Engineer: The target is a DUF4232 domain-containing protein from Streptomycetaceae, possibly just one domain of it. Its sequence is: MAACTQKELAVSAVKERDLRHLALTVQNASDKKCNLYGYPIVKLGADAQFTTPVIKDSNGTPGEPVTLDPGREAYAALLVSSGNTGEHEARSITLTLQGSKADSTVGKPIDVPMPADALYADNDQRVTYWTTASGFALRFIMSK

The starting design is a 73-residue minibinder: MLEFFKALMEAISSFFSDDLEIAFANIYDDDNAFFVVRDKKTGRRAAFIRFYKKDGKYRIKFLLSDKYREKLQ

What does the site look like?

Analyst: It combines target strands, including L9 to S12, Q27 and G71 to E73, with loop residues such as K7, A29 and I110. Every structure and outcome here comes from prediction, with nothing measured at the bench.

Engineer: The starting design is our parent sequence. What does F48A do in the binder's third strand?

Analyst: The parent has no reliable pose, so F48 has no contacts to assign. Predicted affinity is essentially unchanged. A48 only grazes target A10 and Q27, and the substitution is not kept.

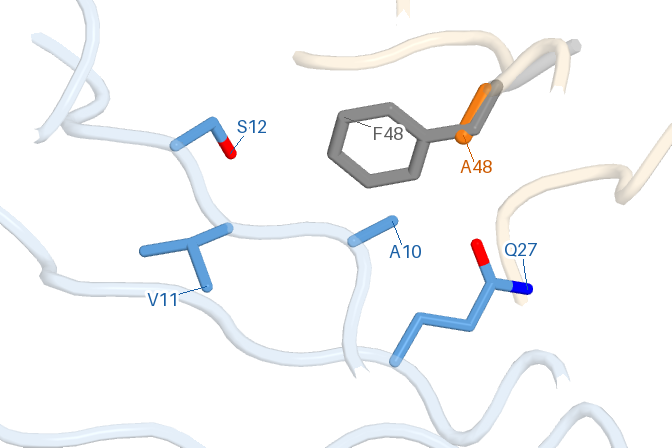
F48A near target A10, V11, S12 and Q27, with the old side chain gray, the new one orange and target residues blue. Throughout, dashed lines are the polar contacts of just the one model drawn; the text goes by what most predictions agree on, which may be fewer bonds.

Engineer: What about L63I, in the fourth strand?

Analyst: L63 has no known contacts either. The mutant scores below the parent. It also lacks a dependable pose, so contacts cannot explain why.

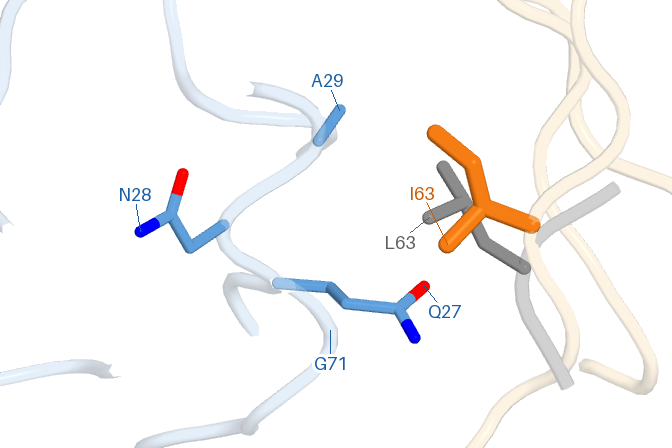
L63I with target Q27, N28, A29 and G71.

Engineer: And N32D in the second strand, together with F48Y?

Analyst: Neither old residue can be placed against the target. Predicted affinity falls. The pair adds a negative charge and a hydroxyl, but the pose stays uncertain and neither can be singled out.

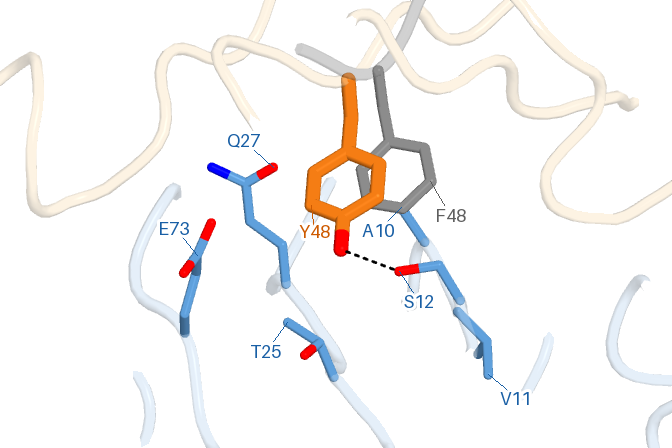
F48Y with target A10, V11, S12, T25, Q27 and E73.

Engineer: Suppose we combine F34Y in the second strand with D66P in the second helix.

Analyst: Again there are no starting contacts to compare. This mutant scores below the parent and remains unplaced. Proline removes a backbone NH and can strain a helix, though the tyrosine could equally be responsible.

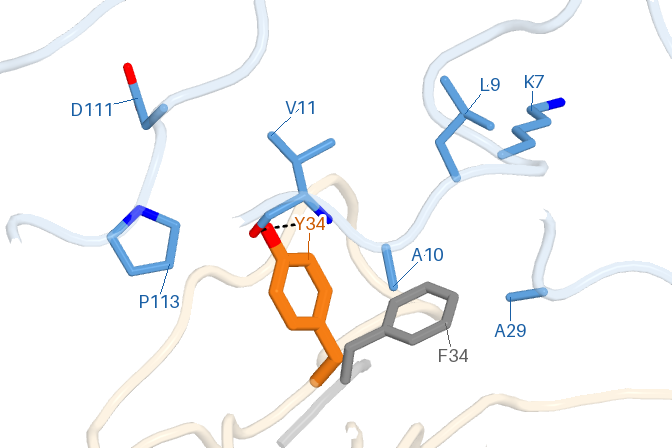
F34Y with target K7, L9, A10, V11 and A29.

Engineer: How does Y28V fare, in the loop after the first strand?

Analyst: Y28 has no defined partner. Predicted affinity rises, and the complex now has a credible pose, with V28 against target K7. The smaller side chain may let this loop approach the target and meet the lysine's hydrocarbon stem. Y28V enters the parent sequence.

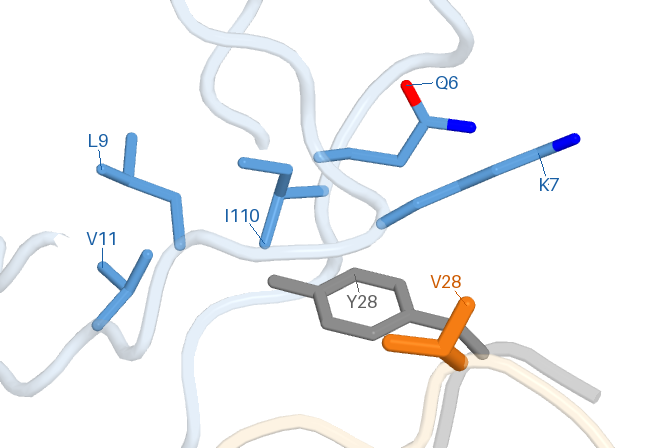
Y28V with target Q6, K7, L9, V11 and I110.

Engineer: What happens with A25L, in the first strand?

Analyst: A25 lightly brushes target V11 and P113. Predicted affinity falls sharply, and the pose becomes unreliable. There is probably too little room for leucine, whether against the target or within the binder.

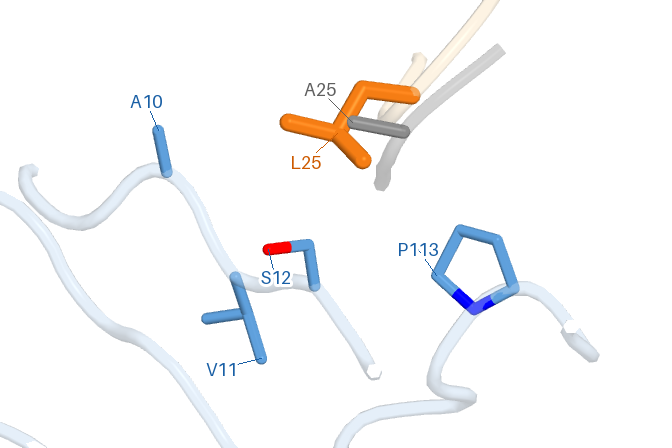
A25L with target A10, V11, S12 and P113.

Engineer: Take R44E, in a loop, with L63F.

Analyst: R44 has no lasting target contact, while L63 rests on target A29. The mutant scores above the parent, and both substitutions stay. F63 reaches target Q27 as well as A29, although binder K61 loses its hydrogen bond to the A29 backbone. E44 stays out of contact. The ring may cover this surface better than leucine or isoleucine, but the charge reversal could also contribute.

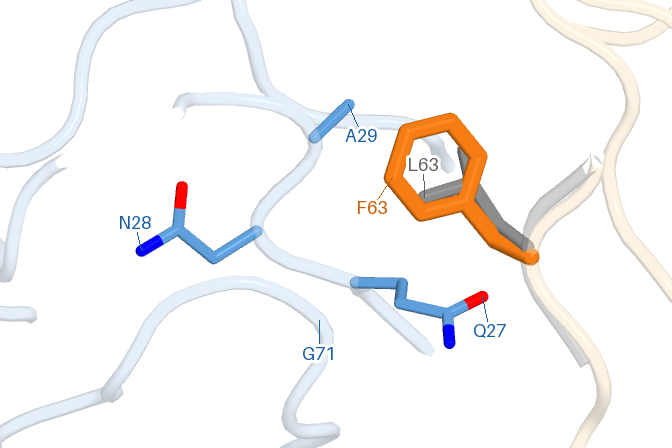
L63F with target Q27, N28, A29 and G71.

Engineer: What comes of A25G with D66E?

Analyst: A25 still grazes target V11 and P113. D66 lies against target E73 and hydrogen-bonds to it through its own backbone, despite their like charges. Predicted affinity rises, and the pair is carried forward. E66 keeps those contacts and adds a salt bridge and packing with target R72, plus a hydrogen bond to the E73 backbone. Glutamate's extra methylene plausibly supplies the reach. G25 brushes only P113 and may ease crowding, so the credit cannot be divided.

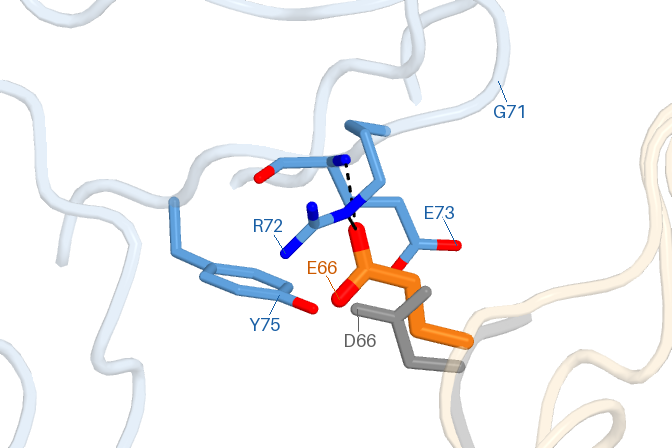
D66E with target G71, R72, E73 and Y75.

Engineer: And N26I, in the first strand?

Analyst: N26 hydrogen-bonds to the backbone of target L9 and V11, and nestles against V11 and I110. The mutant scores far below the parent, with no trustworthy pose. An asparagine amide can both donate and accept hydrogen bonds along a strand edge. Isoleucine's side chain does neither, which likely removes an anchor despite the nonpolar surroundings.

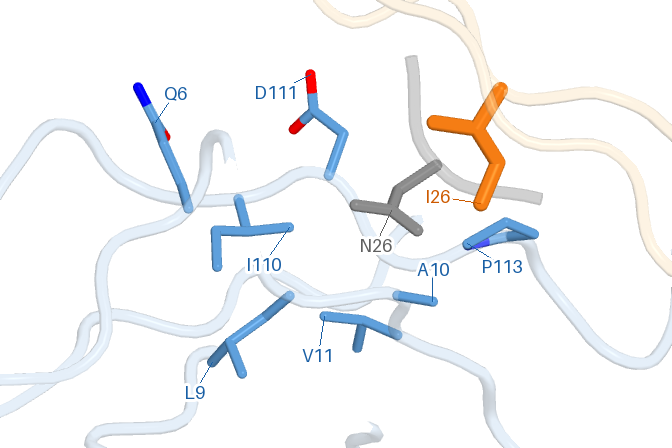
N26I with target L9, A10, V11 and I110.

Engineer: How about F48L with L64E?

Analyst: F48 now covers target A10, V11, S12 and Q27, while L64, in the fourth strand, hydrogen-bonds through its backbone to target Q27. Predicted affinity falls steeply. L48 retains only A10 and Q27, and E64 has no stable contact. Binder E66 also loses its salt bridge to R72 and its hydrogen bonds to E73. Binder R45 gains a hydrogen bond to target Q27, and binder F63 meets target G71, which suggests the interface shifts. Either substitution could cause that.

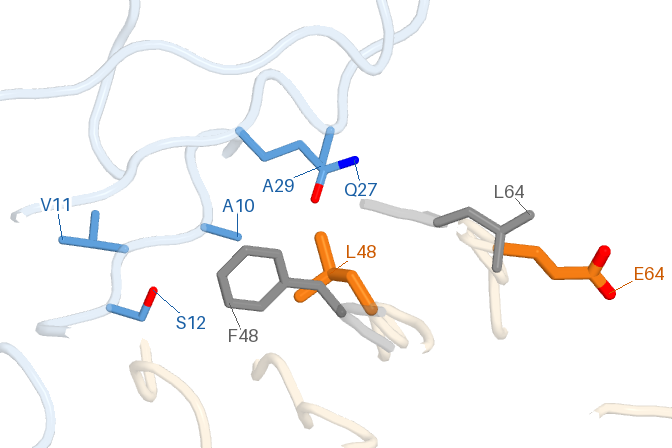
F48L and L64E with target A10, V11, S12, Q27 and A29.

Engineer: What about R45L in a loop, with R50Y in the third strand?

Analyst: R45 forms a salt bridge with target E73. R50 packs against target E8, forms a salt bridge with it, and hydrogen-bonds to the target K7 backbone. This mutant scores well below the parent and has no reliable pose. Removing two positive partners for target glutamates is the likely cost, though their shares are unknown.

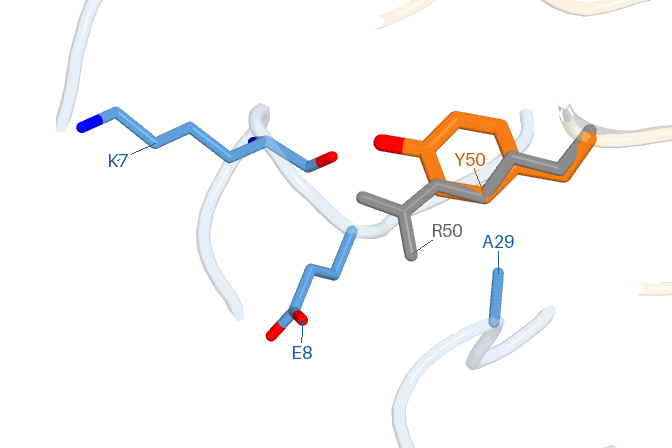
R50Y, laid onto the parent's pose, with target K7, E8 and A29.

Engineer: What does R38W do in the second strand?

Analyst: R38 has no consistent contact with the target. Predicted affinity rises, so W38 joins the parent sequence. The indole lies against target V14, probably extending the interface over a nonpolar spot that arginine leaves unused.

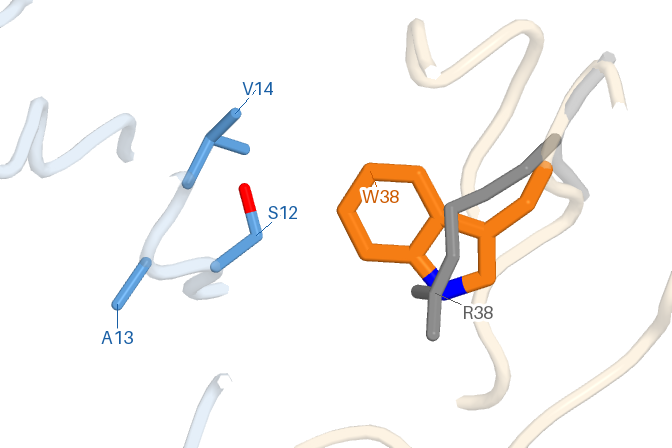
R38W with target S12, A13 and V14.

Engineer: And S65T, in the loop before the second helix?

Analyst: S65 just skims target E73. The mutant scores below the parent. T65 skims Q27 too, but the larger changes lie elsewhere. Binder R45 gives up its E73 salt bridge and settles on target S12, V14 and T25. Binder W38 loses V14, and binder N26 loses target I110. The added methyl may nudge R45 into the space W38 uses.

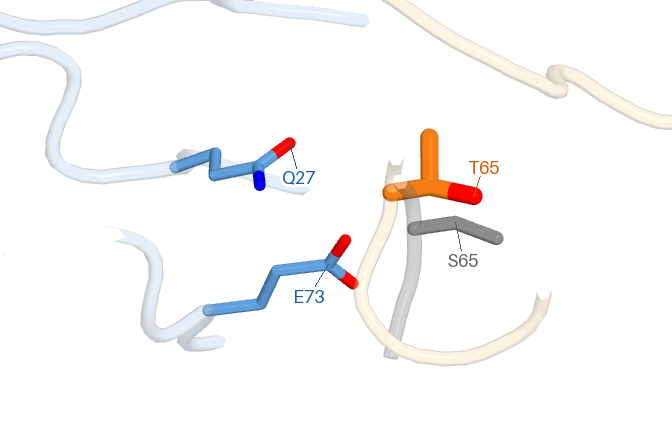
S65T with target Q27 and E73.

Engineer: What if S65T comes with Y68M, in the second helix?

Analyst: S65 has that same light touch, and Y68 has no regular target partner. Predicted affinity falls here too. M68 finds no partner, and binder R45 again trades E73 for target S12 and V14. Binder W38 loses V14 and binder F48 loses target V11, although binder K61 regains its bond to the target A29 backbone. The repeated pattern points toward the threonine.

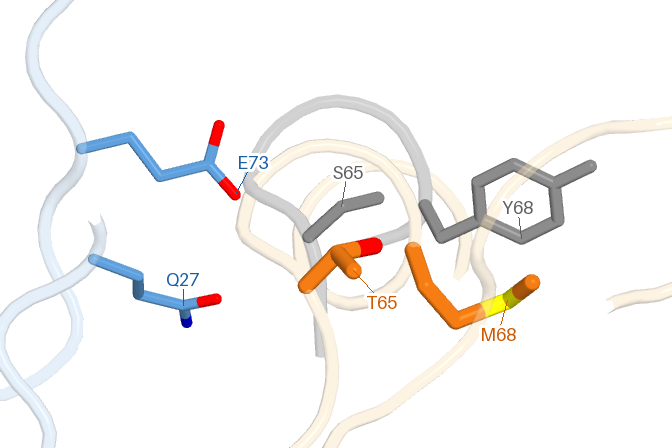
S65T and Y68M with target Q27 and E73.

Engineer: How does S65G fare alongside F24A, in the first strand?

Analyst: F24 makes only glancing contact with target P113, as S65 does with target E73. Predicted affinity falls heavily. Both light contacts persist, and a salt bridge from binder K54 to target D31 disappears, which hardly explains so large a drop. Losing the ring or loosening the loop might unsettle the binder's own fold.

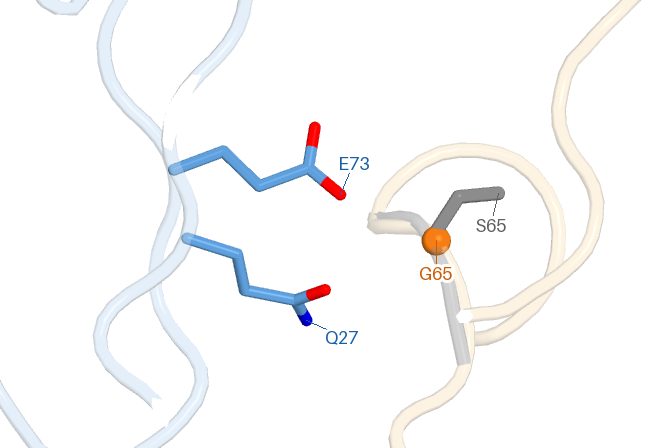
S65G with target Q27 and E73.

Engineer: What about F48Y alone, on the present parent?

Analyst: F48 sits over target A10, V11, S12 and Q27. The mutant scores below the parent. Y48 keeps its packing on A10, V11 and Q27 and hydrogen-bonds to S12, including its backbone, but binder W38 loses target V14. New hydrogen bonds need not be a net gain, since the hydroxyl must shed water and may disturb nearby packing.

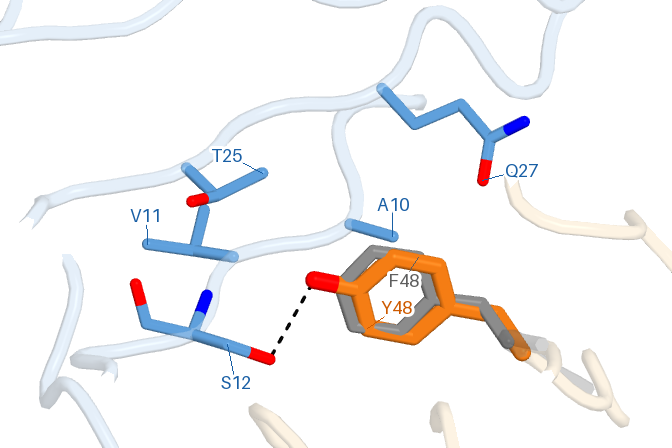
F48Y with target A10, V11, S12, T25 and Q27.

Engineer: And S17G, in a loop, with N32L?

Analyst: S17 has no persistent target contact, and N32 hydrogen-bonds to the backbone of target K7. Predicted affinity rises, and both are kept. L32 now packs against K7, while G17 remains out of contact. Binder F63 gains target S30, whereas binder V28 leaves K7 and binder K54 loses its bridge to target D31. Leucine may suit the lysine's nonpolar stem, but its effect is not separated from the glycine's.

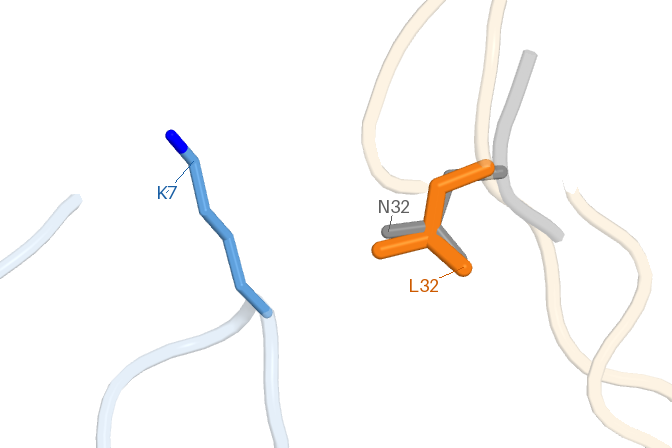
N32L with target K7.

Engineer: Which design comes out best overall?

Analyst: That mutant, which carries S17G, A25G, Y28V, N32L, R38W, R44E, L63F and D66E. It scores far above the starting design, and its predicted interface is confident. Its sequence is: MLEFFKALMEAISSFFGDDLEIAFGNIVDDDLAFFVVWDKKTGERAAFIRFYKKDGKYRIKFFLSEKYREKLQ

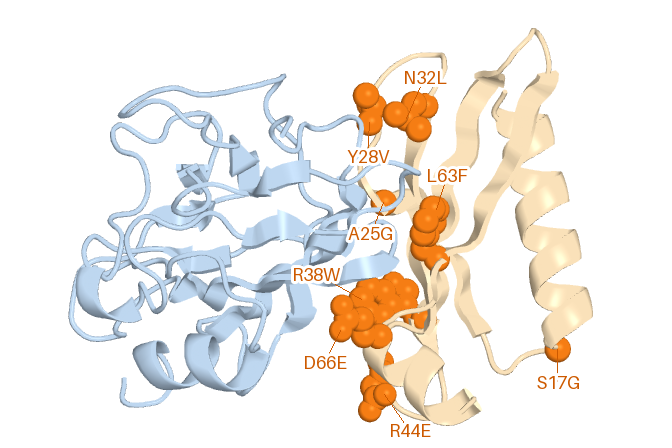
The final complex, with the target pale blue, the binder pale orange and side chains that differ from the start as orange spheres.

Engineer: So what does this target want from a binder?

Analyst: The predictions favor nonpolar cover across its strands and nearby loops. Binder F48 spans target A10, V11, S12 and Q27, and binder F34 covers target L9, A10 and A29. Binder W38 meets target V14, and binder F63 meets target A29 and S30. Aliphatic side chains suit binder positions 28 and 32, which end up on target Q6 and K7.

They also favor well-placed polar anchors. Binder N26 bonds to the target backbone at L9 and V11, and binder R50 does so at K7 and A29. The backbone of binder L64 bonds to target Q27. Binder R45 pairs with target E73, and binder E66 with target R72, while binder R69 bonds to the target G71 backbone.

On the binder, they argue against bulk at 25, a nonpolar replacement for N26, tyrosine at 48 and threonine at 65. Removing R45 and R50 together is also disfavored, as are F48L with L64E and F24A with S65G, though within those pairs the responsible substitution is unknown.